Researcher: The target is acylphosphatase from Trypanosomatidae: MSVVSPENTTLKLRHIFVTGKVQGVFFRKYTQKTAREYGVTGWVRNTTDGRVEMVAEGTIEQIGFLERWCHSGSPRSSVTAVVADDIPQEEDRHVRRFTSFEIVS

The starting nanobody, numbered sequentially, is: QVQLVESGGGLVQAGGSLTLSCVASGRTFRILRVGWFRQAPGKEREFVAAIMWYGTLTNYADSVKGRFTISRDDAKNTVYLQMNSLKPEETAVYYCAAARRYSSGYRPEDYDYWGQGTQVTVSS

Predicted structure:
């Protein structure tokens, strides 16, 4: 059993760029699968400059799992950098702004 | 708690260009998406374009793809709609709207905050 304090249920938004061999290697598909497994909502897309961009919504723990996965990436990927920044949010937010995790264009 | 003010409307010849601006103020961190809608006389409001407040995702109505560009200046809390190759049927009041939640983005009812609108008139 785990103990969850009120602070651990607060929802955060993270803006993440992944750099490397990350396009054409099913990175977005694996990101979606991984995000859904960890309860992360938001979206992921390929950028025109060859990176993968995502916005991730979840608790610190949920987003943390996804961010750690991003350093490994999909089986055929080669990740050289993961840059993540907080998106400002109201304190104590507990209602999701994204209902799913989707691949978008 | 969020205010949106549009500007940049006016009279332009068919084939011309116009840039609309939407300045957000107040509790702008509550914004997740900004959209542009337009309403011609006797018609329903229709979706034109949307941009996420965070990140680079944009969406366009099929009728404006390749001619209109939505963009954002984060330092000014401003969203722009660059309209090129304007057609007379694009004469309408253009509205800026902001949503706190993610959705398909096409429906006006998904947006929480609305500006007063700016008139665009495209003459032949």

Modeller: All the structures and binding effects we discuss are computed, not measured.

Researcher: What does L32G do in the binder's CDR1? The starting design has no reliable pose, so Leu32 has no assignable contacts.

Modeller: The modelled interaction gets weaker. The variant lacks a reliable pose too, so contacts cannot explain why.

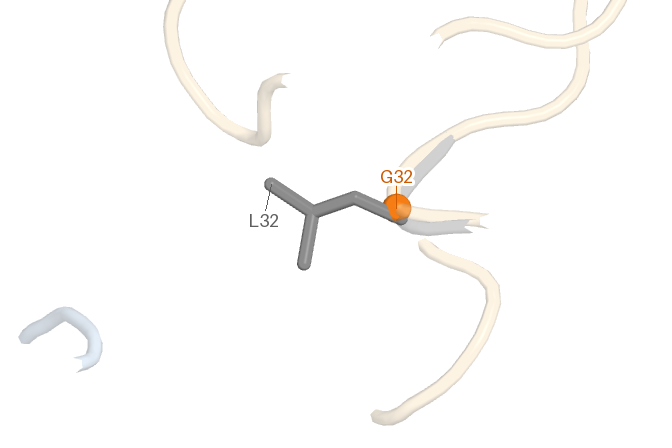
L32G, with no target residue near enough to draw; close-ups show old side chains gray, new ones orange and target residues blue. These views use one predicted model apiece and draw its polar contacts as dashes; the description keeps to bonds found in a majority of the models.

Researcher: And F29R, at another CDR1 position with no assignable contacts?

Modeller: The modelled interaction becomes much stronger, and this variant becomes the parent for further replacements. A credible pose emerges, with Arg29 against the target's Pro88 and Gln89. Arginine's long, charged side chain may suit this acidic loop better than phenylalanine.

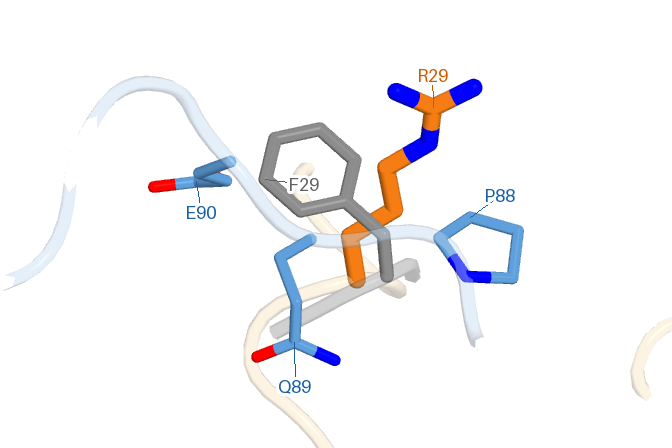
F29R beside target Pro88, Gln89 and Glu90.

Researcher: What about M52F+Y102L? Met52 in CDR2 touches the target's Phe98. Tyr102 in CDR3 lies against target Trp43 and Phe98 and shares a backbone-to-backbone hydrogen bond with Arg97.

Modeller: Together they make the modelled interaction much weaker, leaving no dependable pose. Leucine may fit the aromatic patch less well than tyrosine, but this pair cannot separate the effects.

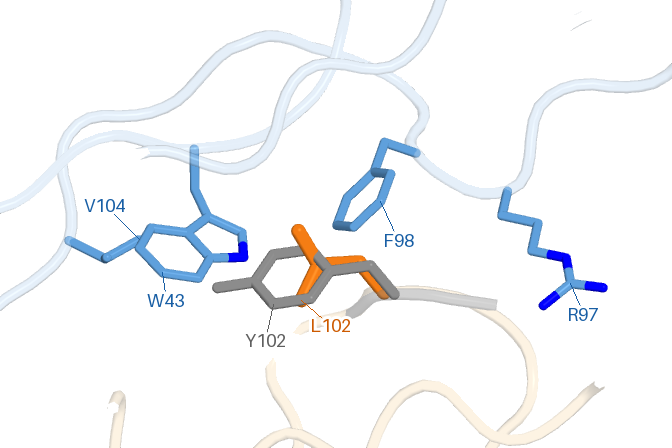
Y102L near target Trp43, Arg97, Phe98 and Val104.

Researcher: Then M52F alone, changing only the methionine that touches target Phe98?

Modeller: The modelled interaction strengthens, and M52F joins the parent. Phe52 reaches the target's Trp43 and Val55 as well as Phe98, probably covering this hydrophobic patch more fully. That implicates Y102L in the previous loss.

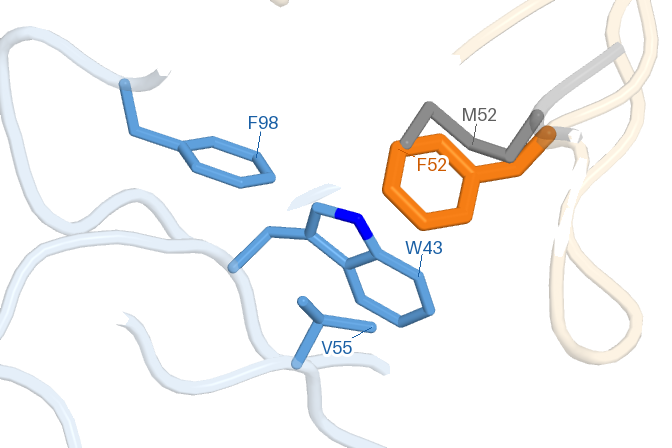
M52F with target Trp43, Val55 and Phe98.

Researcher: How does Y54F fare? Tyr54 in CDR2 rests on the target's Ile87 and Pro88 and hydrogen-bonds to Pro88's backbone.

Modeller: It weakens the modelled interaction. Phe54 retains only the Ile87 contact, suggesting that the hydroxyl anchors the ring to Pro88.

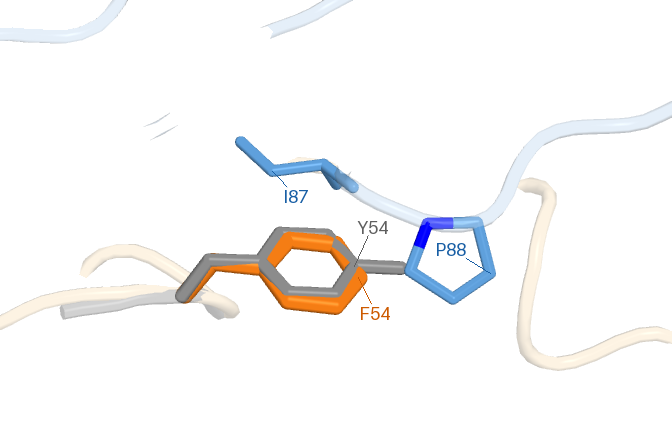
Y54F beside target Ile87 and Pro88.

Researcher: In this parent, Leu32 sits against the target's Arg97 and Phe98. What happens with L32Y?

Modeller: The modelled interaction gets far weaker, and the pose becomes uncertain. Since glycine also loses ground, the position may need a medium-sized hydrophobic side chain.

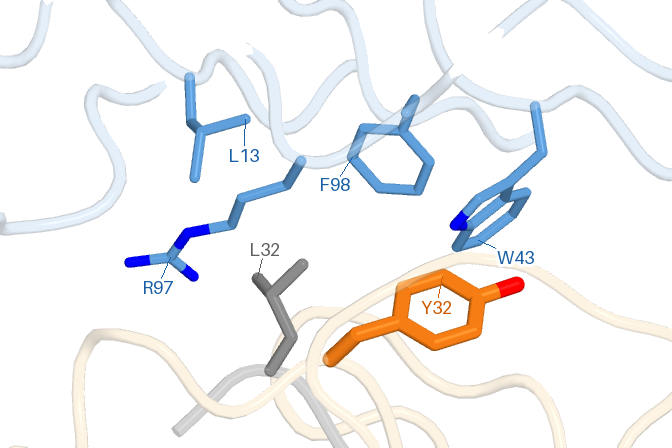
L32Y among target Leu13, Trp43, Arg97 and Phe98.

Researcher: What of R100V in CDR3? Arg100 makes a backbone hydrogen bond with the target's Arg97.

Modeller: The result is a weaker modelled interaction, although that bond survives. The binder's Arg30 loses its packing and salt bridge with target Glu90, while binder Arg29 gains contact there. The effect may be indirect, through a shift in CDR1.

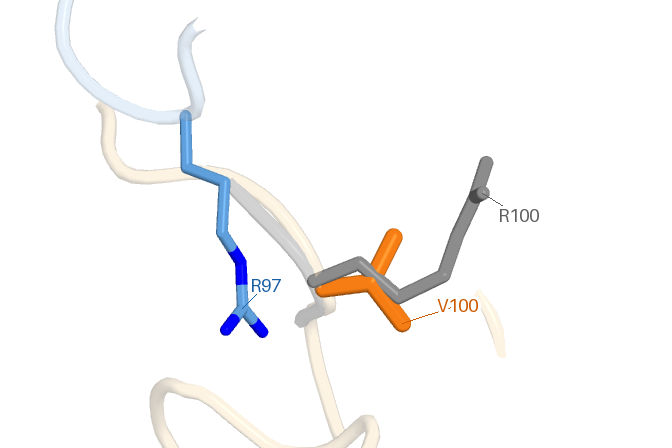
R100V next to target Arg97.

Researcher: And I31Q+G55L? Ile31 in CDR1 grazes the target's Arg97, while Gly55 in CDR2 brushes its His15 and Glu53.

Modeller: The modelled interaction weakens sharply, with no trustworthy pose. Leucine might crowd the target's strands or strain a turn that needs glycine, but the polar glutamine could also be responsible.

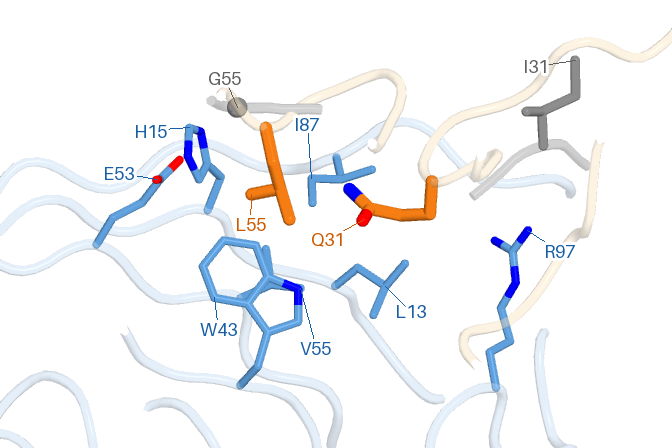
I31Q+G55L overlaid on the parent's pose, near target His15, Glu53 and Arg97.

Researcher: What about R29Y+I31D? Arg29 contacts the target's Pro88 and Gln89, and Ile31 only just reaches its Arg97.

Modeller: This pair gives a much weaker modelled interaction and no settled pose. Removing a positive charge and adding a negative one near an acidic loop could be unfavorable, though neither replacement is isolated.

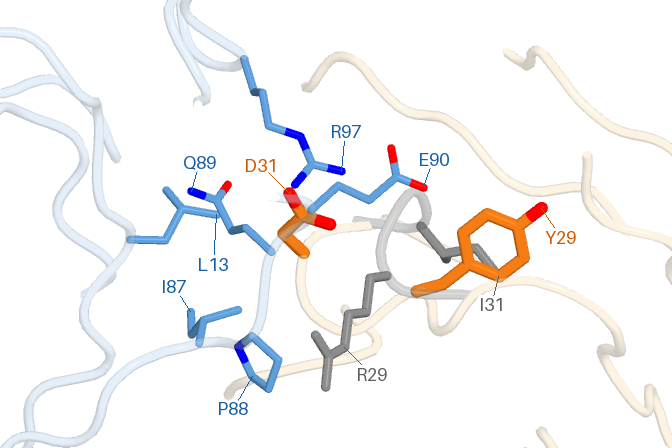
R29Y+I31D overlaid on the parent's pose, near target Pro88, Gln89, Glu90 and Arg97.

Researcher: And R30Y+G55L? Arg30 in CDR1 packs and forms a salt bridge with target Glu90, and makes a backbone hydrogen bond with Arg97. Gly55 lightly touches target His15 and Glu53.

Modeller: The modelled interaction is far weaker, and the binder cannot be placed reliably. G55L now appears in two large losses, which makes it suspect, though tyrosine's bulk at 30 may contribute.

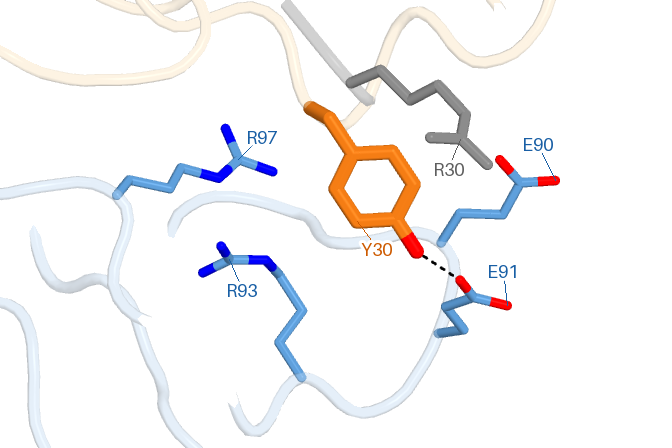
R30Y near target Glu90, Glu91, Arg93 and Arg97.

Researcher: How about R29L+F52K? Arg29 lies along the target's Pro88 and Gln89, and Phe52 covers its Trp43, Val55 and Phe98.

Modeller: A much weaker modelled interaction results, without a convincing pose. Burying lysine's charge in a hydrophobic patch is probably costly, but losing Arg29 could matter too.

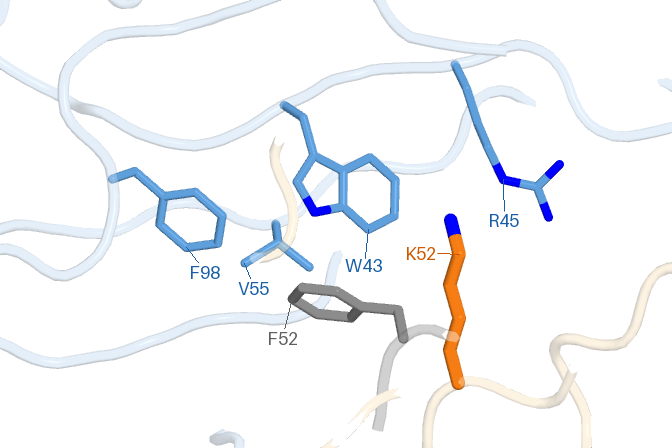
F52K with target Trp43, Arg45, Val55 and Phe98.

Researcher: What does T56K do? Thr56 in CDR2 hydrogen-bonds to the target's Arg45 and Glu53, through both side chain and backbone.

Modeller: It makes the modelled interaction weaker. Lys56 scarcely reaches either residue, and the binder's Tyr54 loses its packing against target Pro88. A short hydroxyl side chain seems to suit this charged pair better than a long positive one.

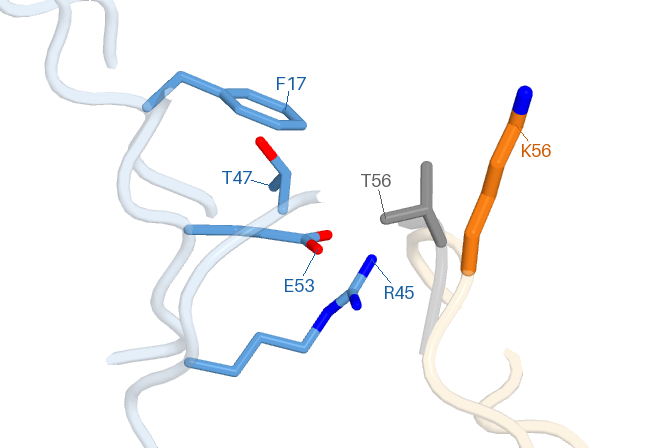
T56K near target Phe17, Arg45, Thr47 and Glu53.

Researcher: And R30S+R101M? Arg30 has its packing and salt bridge with target Glu90 and its backbone bond with Arg97. Arg101 in CDR3 skims the target's Arg96, Arg97 and Thr99.

Modeller: The modelled interaction grows stronger, and both replacements enter the parent. Ser30 keeps the backbone bond but gives up Glu90, while Met101 settles against Arg97. The binder's Thr28 and Arg29 gain backbone hydrogen bonds to Glu90, and its Arg27 switches its salt bridge from Glu90 to Glu91. Serine may let CDR1 reseat, and methionine may relieve repulsion from the target's arginines, but neither can be credited alone.

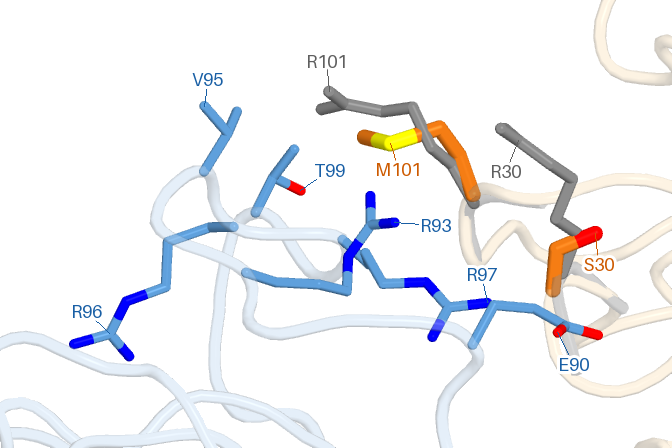
R30S+R101M near target Glu90, Arg96, Arg97 and Thr99.

Researcher: What about L32Y+Y54H? Leu32 contacts the target's Arg97 and Phe98, while Tyr54 contacts its Ile87 and Pro88 and bonds to Pro88's backbone.

Modeller: The modelled interaction gets much weaker, and no reliable pose remains. L32Y alone has a similar effect on the earlier parent, so histidine's share is unclear.

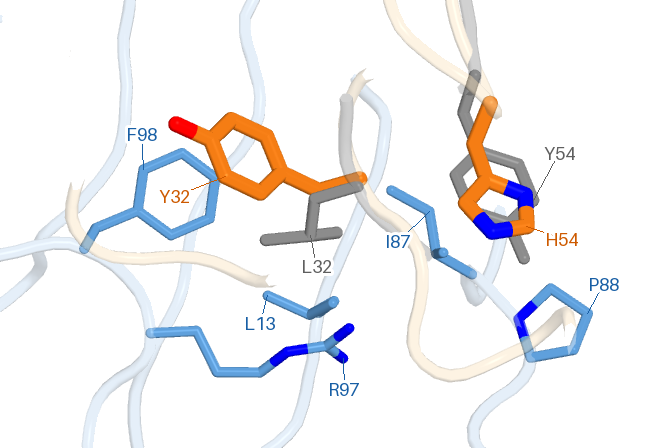
L32Y+Y54H overlaid on the parent's pose, near target Ile87, Pro88, Arg97 and Phe98.

Researcher: And R100T, where arginine makes the backbone hydrogen bond with target Arg97?

Modeller: The modelled interaction is essentially unchanged, so the parent stays. Thr100 keeps the bond, which apparently does not require arginine. The contacts do not establish why threonine is tolerated when similarly shaped valine is not; both polarity and the parent differ.

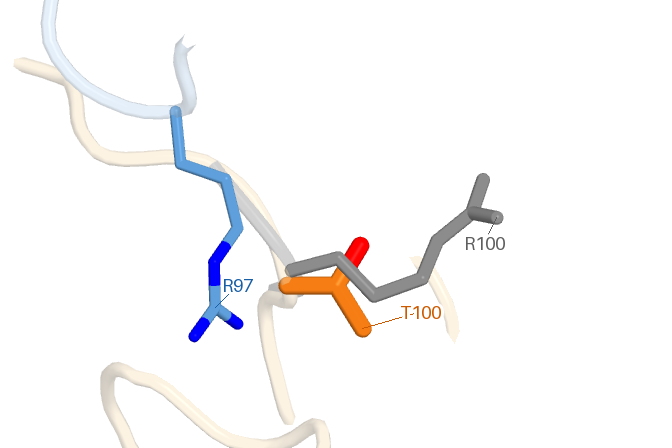
R100T next to target Arg97.

Researcher: What does Y111F do? Tyr111 in CDR3 has no consistent contact with the target.

Modeller: The modelled interaction holds about level, and the parent keeps tyrosine. Phe111 makes no lasting contact either, so the hydroxyl probably matters little here.

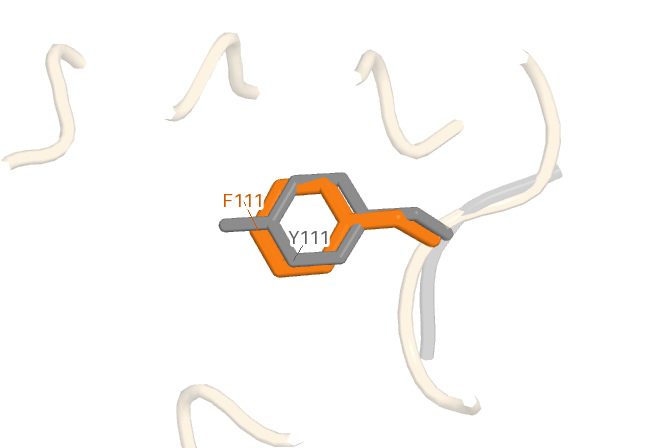
Y111F, with no target residue near enough to draw.

Researcher: Which design comes out best overall?

Modeller: The one carrying F29R+R30S+M52F+R101M, with a confidently predicted interface and a much stronger modelled interaction than the start: QVQLVESGGGLVQAGGSLTLSCVASGRTRSILRVGWFRQAPGKEREFVAAIFWYGTLTNYADSVKGRFTISRDDAKNTVYLQMNSLKPEETAVYYCAAARMYSSGYRPEDYDYWGQGTQVTVSS

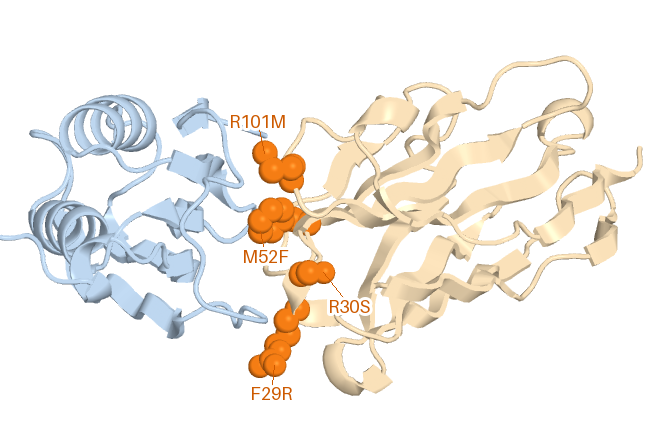
The final complex, target pale blue and binder pale orange, with side chains that differ from the start as orange spheres.

Researcher: So what does this target want from a binder?

Modeller: The predictions favor hydrophobic cover for the target's Trp43, Val55 and Phe98, supplied by aromatic Phe52 and Tyr102 and by Leu32 and Leu57. They favor hydroxyl groups on binder Tyr54, facing target Pro88, and on binder Thr56, facing target Arg45 and Glu53.

Along the target's loop from Pro88 to Glu91, they favor the binder's Arg29, with Arg27 supplying a salt bridge. Target Arg97 takes backbone hydrogen bonds from binder positions 30, 100 and 102, and small Ser30 with uncharged Met101 is the preferred pairing around it.

They argue against glycine or tyrosine at binder position 32, phenylalanine at 54, lysine at 56 and valine at 100. Leucine at 55 or 102, lysine at 52 and polar replacements at 31 also look risky, though that evidence comes only from paired replacements.